The target is a signal transduction histidine kinase dimerisation/phosphoacceptor domain-containing protein from Gluconobacter, or possibly one domain of it. The site is a mostly helical surface where hydrophobic side chains lie among charged ones.

Target sequence: MLHPQELKDMSQDPALPPSSTDDSKAFRHDLRNALSPAMLCADILTSHSDESVRKHAGTIVEALEKALRLLKKPTSSQ

The starting binder is a 116-residue nanobody: EVKLVESGGGLVQPGGSLRLSCAASGSSTRILLFGWYRQTPGKQRDLVADIFKHGSTEYGDSVKGRFTISRDNTKNTVYLQMNSLKPEDTAVYYCYGENYFFEDYWGQGTQVTVSS

In silico complex, binder last:
């Protein structure tokens, strides 16, 4: 028989703010997924026939890889 | 669809070197991040090194200066050059791959043993 209730302690009560670790993890996950199509498109453009396009795409990929590297490492334990 | 196949493990004396290779196969495979992890029995897999497609690398603290990760994008292959090996480097080494949608793939593992 369950009374799922009521365990309203602070870490499980939806009225309380979620922990900053949980927010950071969800944010990093969502941001990575939002960047995924940009990474793919930029990588494809690195093989473009136009040299100017390849150069700009390379710069974009480098910046995005740097951003993804930062998103892999939680900042809480530098 | 992606398959990772490692090679290059074995037995080596302390101070020796090994080079691990891992080839990704499958049609139209786009691996954004390759890596090597290692595991001893009863412990979690630890990052040894990883490398993004366009060159950004990271190393575990205990292997910096001794190990070098590299990749050949035309062959969809990642390498780990391991120099100055120590008994503490004894582990199963796993190839890791991650595509642009952050789906991950693991190889079957290759044993590296550093012992007199």
């Amino acid at each position: 028989m369950l009374h799922p209730q009521e365990l309203k302690d602070m870490s499980q009560d939806p009225a309380l703010p979620p922990s900053s670790t949980d927010d950071s993890k969800a944010f990093r996950h969502d941001l990575r997924n939002a960047l995924s199509p940009a990474m793919l498109c930029a990588d494809i453009l690195t093989s473009h026939s136009d040299e100017s396009v390849r150069k700009h795409a390379g710069t974009i990929v480098e910046a995005l890889e740097k951003a993804l590297r930062l998103l892999k490492k939680p900042t809480s334990s530098q | 669809e992606v398959k990772l196949v490692e090679s290059g493990g074995g037995l080596v004396q302390p101070g020796g070197s090994l080079r691990l290779s891992c080839a990704a196969s499958g049609s139209s495979t786009r691996i954004l991040l390759f890596g090597w992890y290692r595991q001893t029995p009863g412990k979690q897999r630890d990052l040894v090194a990883d490398i993004f497609k366009h060159g950004s690398t990271e190393y575990g603290d205990s292997v910096k200066g001794r190990f070098t990760i590299s990749r050949d994008n035309t062959k969809n292959t990642v390498y780990l050059q391991m120099n100055s090996l120590k008994p503490e480097d004894t582990a199963v080494y796993y190839c890791y791959g991650e595509n642009y949608f952050f789906e991950d793939y693991w190889g079957q593992g290759t044993q590296v043993t550093v012992s007199s």

Structures and binding effects alike come from computation, not measurement. Numbering is sequential along each chain, not by an antibody scheme. Every edit is made to the binder, and each variant is compared with the template, the best design so far.

## Variant 1: F52Q

F52Q, in CDR2, is predicted to weaken binding. The phenylalanine rests against target E65, L68 and R69. Glutamine hydrogen-bonds to R69 and the E65 backbone but loses L68, and binder L33 leaves target K72. The new polar bonds apparently cannot replace the lost packing.

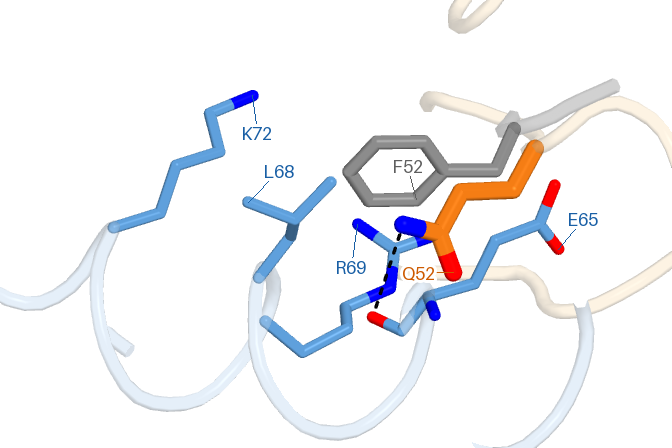
F52Q, with the old side chain gray, the new one orange, and target E65, L68, R69 and K72 blue. In every panel, a dashed line is a polar contact in that particular model; the text follows the consensus of the predictions, so the two can differ.

## Variant 2: S56W

S56W, also in CDR2, ranks lower. Serine bonds to target R69 through both backbone and side chain. Tryptophan keeps the backbone bond and lies against target K66 and R69, but the missing side-chain hydrogen bond may matter more.

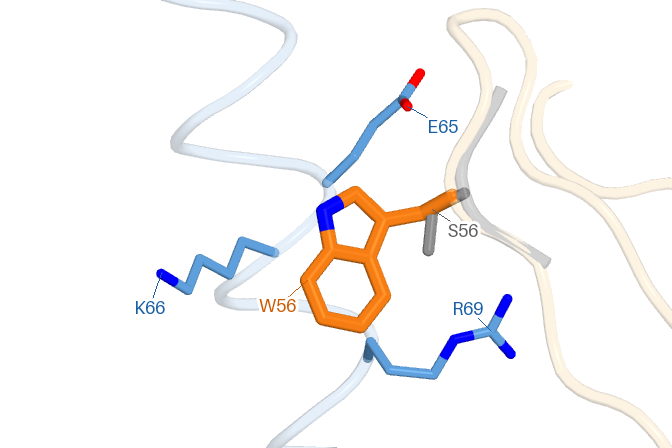
S56W beside target E65, K66 and R69.

## Variant 3: F52W and S56L

Together, F52W and S56L have a negative predicted effect. Tryptophan keeps the phenylalanine's partners, while leucine trades the hydrogen bonds to target R69 for packing. Binder D50 also loses its salt bridge to that arginine. Poorer pairing with R69 is a plausible cause, though neither edit is isolated.

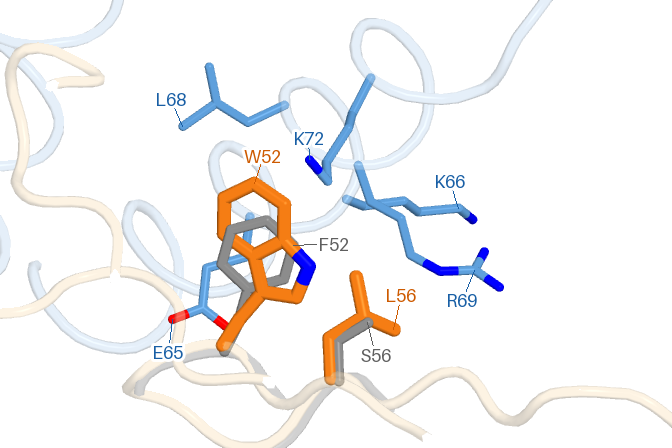
F52W and S56L with target E65, K66, L68, R69 and K72.

## Variant 4: G55P and F102L

Pairing G55P in CDR2 with F102L in CDR3 is predicted to be harmful. Position 55 only grazes target E65 either way. Position 102 keeps target R32 but exchanges L68 for N33, and binder E58 loses its salt bridge to target K73. Lost hydrophobic contact or proline's backbone constraint could be responsible.

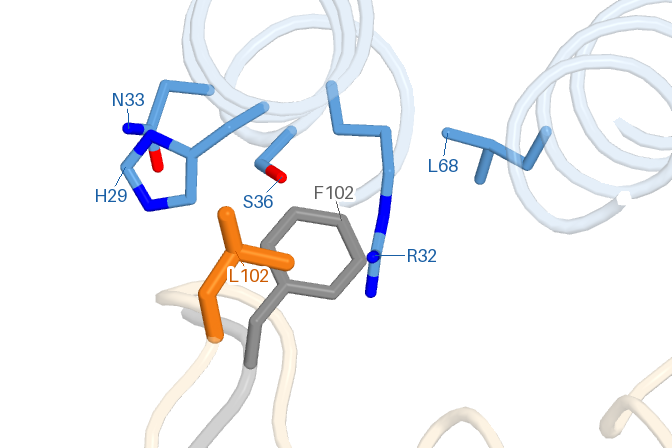
F102L among target H29, R32, N33, S36 and L68.

## Variant 5: H54E

The CDR2 edit H54E ranks lower. Histidine hydrogen-bonds to target D43 and nestles against T46, V61 and E65. Glutamate loses that bond and the T46 contact, and its negative charge near D43 is probably repulsive.

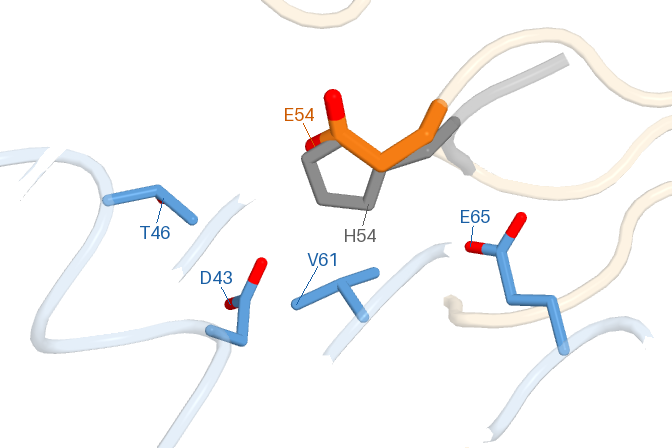
H54E with target D43, T46, V61 and E65.

## Variant 6: E58A

E58A, in CDR2, is predicted to be harmless, ranking about level with the template, and is not kept. Alanine gives up salt bridges to target R69 and K73. These seem to contribute little, perhaps because water solvates the charges about as well as they satisfy each other.

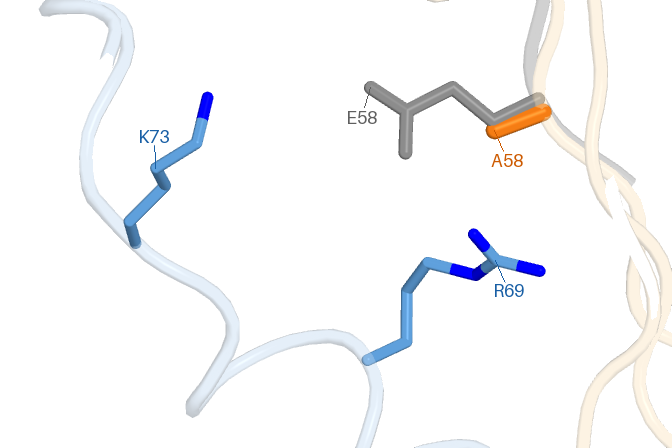
E58A near target R69 and K73.

## Variant 7: H54N

H54N is predicted to weaken binding greatly. Asparagine loses the histidine's hydrogen bonds and packing, merely brushing target V61, E62 and E65. Glutamate retains some contacts and costs less, which suggests that filling this spot matters as well as charge.

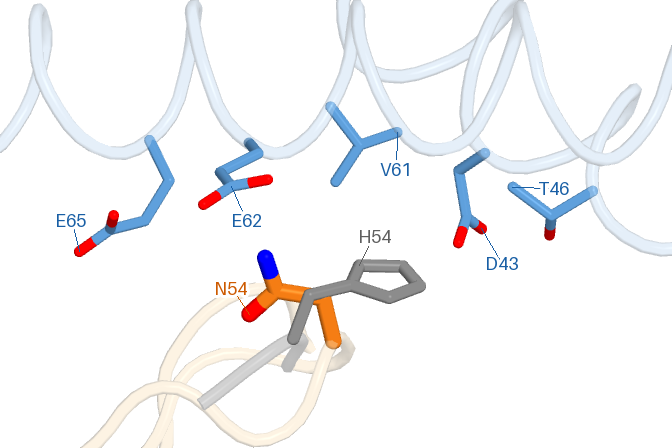
H54N with target D43, T46, V61, E62 and E65.

## Variant 8: F52Q and F101D

F52Q combined with F101D in CDR3 ranks far lower. Glutamine again loses target L68, now without forming hydrogen bonds. Aspartate gives up the faint contacts of binder F101 with target S36 and L40. Since F52Q alone costs less, F101D seems to add harm in this pairing.

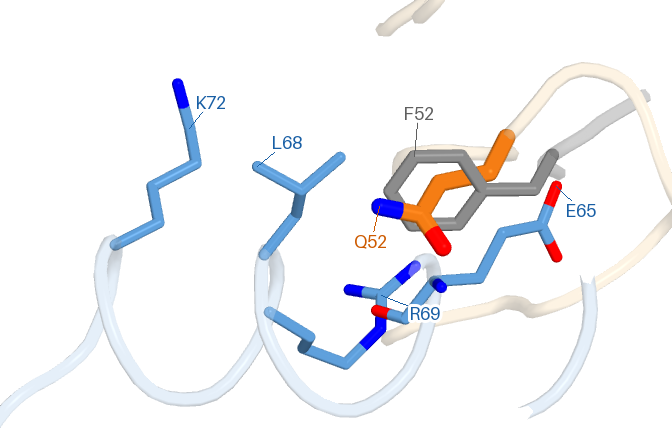
F52Q beside target E65, L68, R69 and K72.

## Variant 9: F52D

The predicted effect of F52D is strongly negative. The binder can no longer be placed reliably, so its new contacts are unknown. A short acid is presumably a poor substitute for a ring lying beside target L68 and the acidic E65.

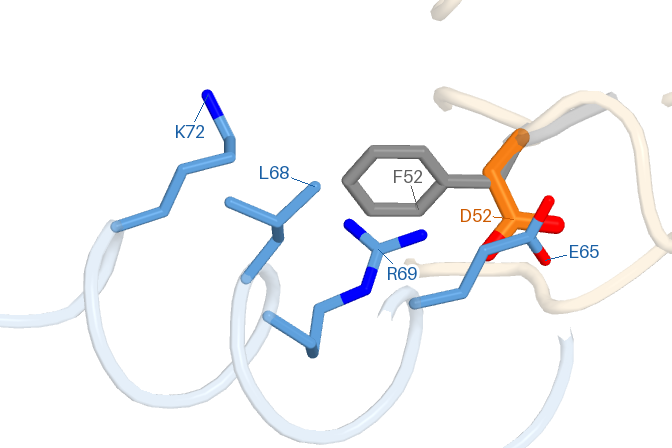
F52D laid onto the template's pose, with target E65, L68, R69 and K72.

## Variant 10: S56K

S56K ranks far lower. Both hydrogen bonds to target R69 disappear, and binder F102 shifts from target L68 to N33. A long, positive side chain probably sits badly beside the arginine.

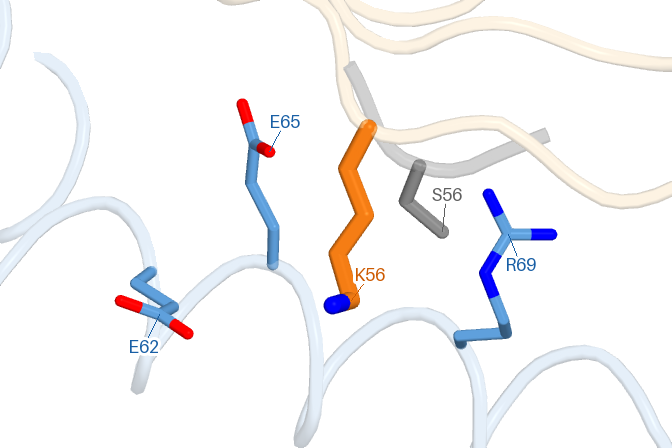
S56K near target E62, E65 and R69.

## Variant 11: Y100D

In CDR3, Y100D is predicted to weaken binding. Tyrosine covers target M39, L40 and D43 and hydrogen-bonds to D43. Aspartate retains only the L40 contact and a backbone bond to target S36, and is likely too small and polar for this patch.

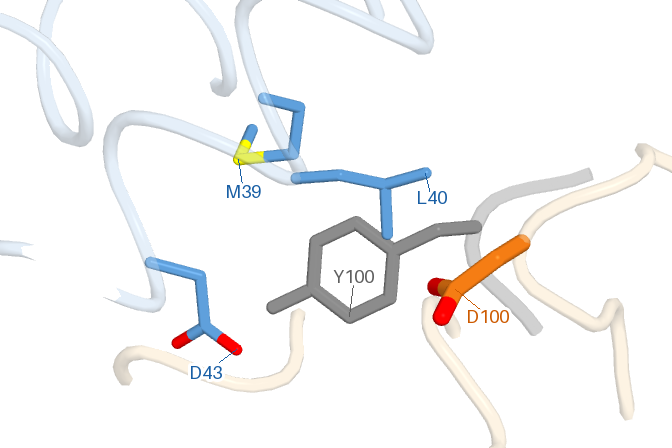
Y100D with target M39, L40 and D43.

## Variant 12: Y100F

Y100F is predicted to strengthen binding, and this variant replaces the starting design as the template. Phenylalanine preserves the packing and the backbone bond, losing only the hydrogen bond to target D43. The ring appears to be what counts, and the hydroxyl may not repay the cost of leaving water.

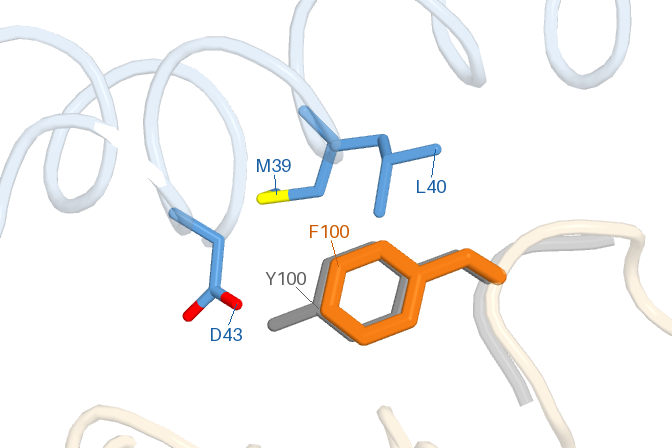
Y100F with target M39, L40 and D43.

## Variant 13: R30N and T57I

R30N in CDR1 and T57I in CDR2 together rank higher, and both enter the template. Position 30 gives up packing against target L40 and a salt bridge to D43, while position 57 hardly reaches target R69 before or after. The contacts do not explain the gain, and neither edit can be credited alone.

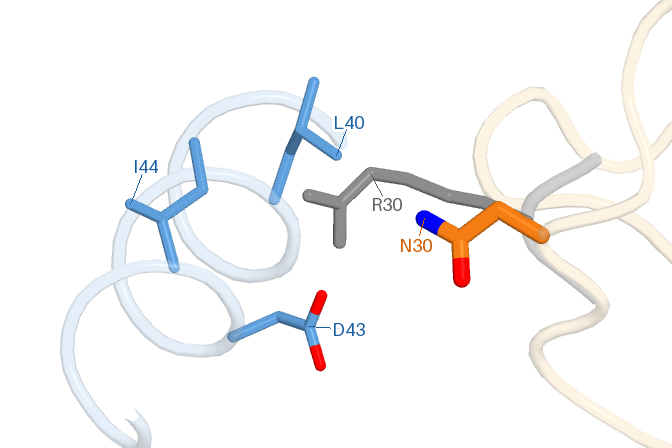
R30N near target L40, D43 and I44.

## Variant 14: F101N

F101N leaves predicted binding about unchanged and is not kept. Phenylalanine skims target S36 and L40, and asparagine skims only S36, so there seems little to lose.

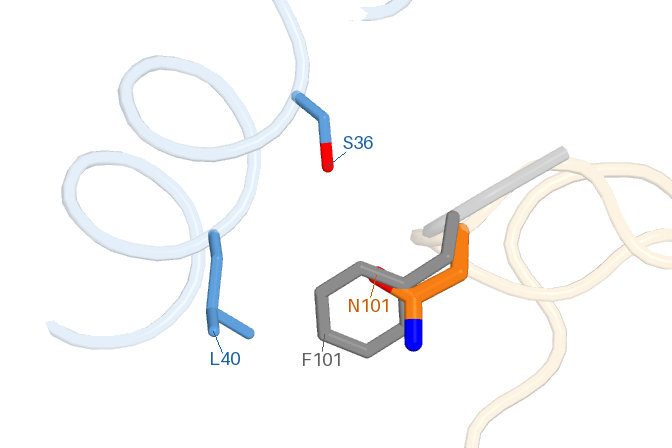
F101N beside target S36 and L40.

## Variant 15: G55F and F100I

G55F with F100I is predicted to be harmful. Position 55 remains at the fringe of target E65. Isoleucine holds target S36, M39 and L40 but no longer reaches D43. This fits a preference for a ring at 100, although losing glycine's flexibility could also contribute.

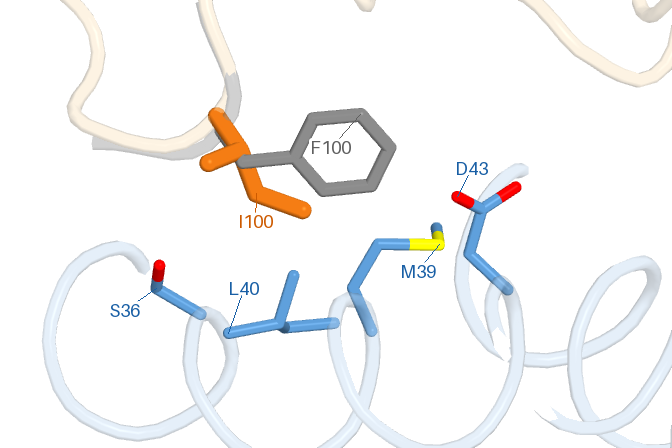
F100I with target S36, M39, L40 and D43.

## Variant 16: F52N

F52N ranks far lower. As with aspartate, no dependable binding geometry emerges. Asparagine is neutral, so the likelier shared problem is losing the ring's packing against target E65, L68 and R69, some of which the longer glutamine preserves.

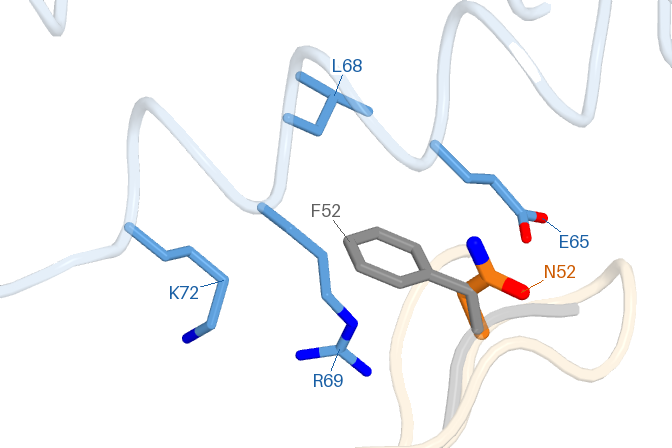
F52N laid onto the template's pose, with target E65, L68, R69 and K72.

## Variant 17: S56N

S56N is predicted to be helpful and is carried forward. Asparagine keeps everything serine does in this template: backbone bonds to target E65 and R69, packing against E65, and a side-chain bond to R69. Nearby, binder H54 gains packing and G55 a backbone bond with target E65, while binder E58 settles against target R69. Unlike tryptophan, leucine or lysine, a compact, neutral polar residue may help seat the whole loop.

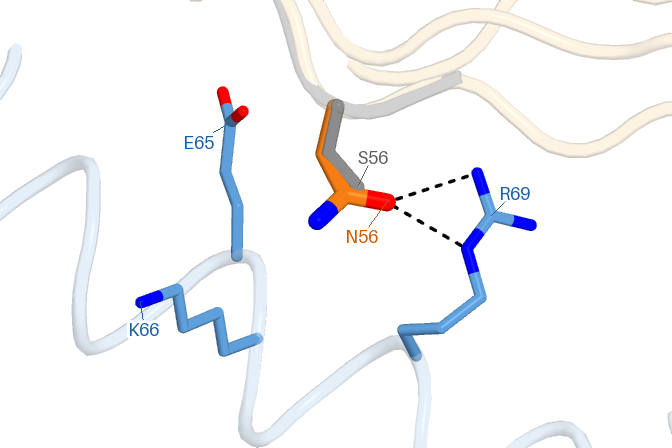
S56N with target E65, K66 and R69, the old binder laid onto the new pose.

## Variant 18: S28N

The predicted effect of S28N, in CDR1, is neutral, and the template stays. Neither residue makes a lasting contact with the target.

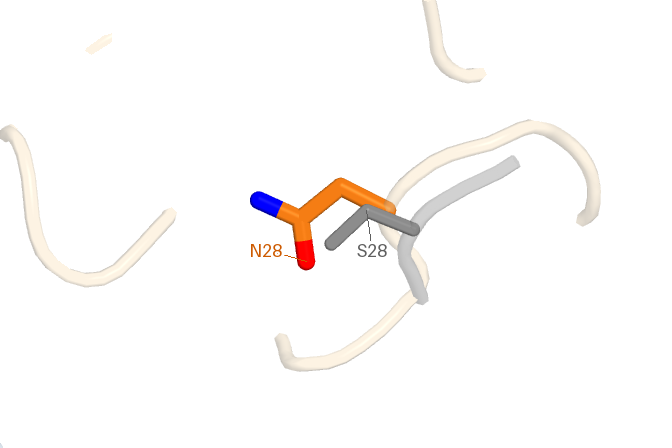
S28N, with no target residue close enough to draw.

## The final design

The best design carries R30N, S56N, T57I and Y100F. It ranks far higher than the start, and its interface is predicted with confidence.

Final sequence: EVKLVESGGGLVQPGGSLRLSCAASGSSTNILLFGWYRQTPGKQRDLVADIFKHGNIEYGDSVKGRFTISRDNTKNTVYLQMNSLKPEDTAVYYCYGENFFFEDYWGQGTQVTVSS

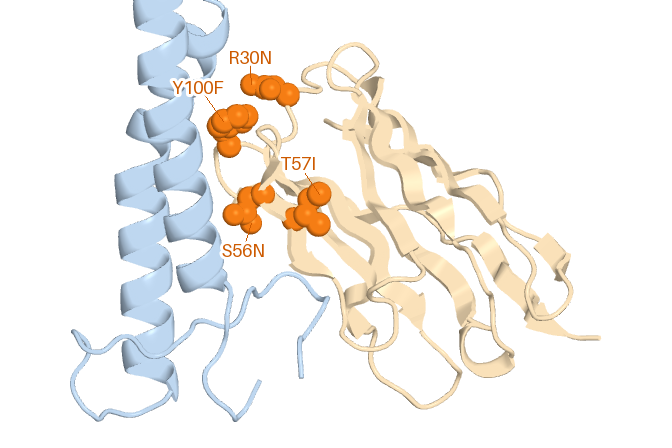
The final complex, with the target pale blue, the binder pale orange and the changed side chains as orange spheres.

## What this target wants

The predictions favor an interface carried by CDR2 and CDR3. In CDR2, they favor phenylalanine at 52 against target E65, L68 and R69, histidine at 54 reaching target D43, and a small, neutral hydrogen-bonding residue at 56, preferably asparagine. Binder D50 and K53 form salt bridges to target R69 and D43 respectively, though no edit tests them.

In CDR3, phenylalanine is preferred at 100, over target M39 and L40. Binder F102 and G55 are reasonable to retain, as are N30 and I57, but the evidence for each comes only from paired edits. Binder positions 28, 58 and 101 tolerate the single edits tried.

The changes to avoid, by these predictions, are polar replacements at 52, especially short ones, glutamate or asparagine at 54, bulk or positive charge at 56, and aspartate at 100.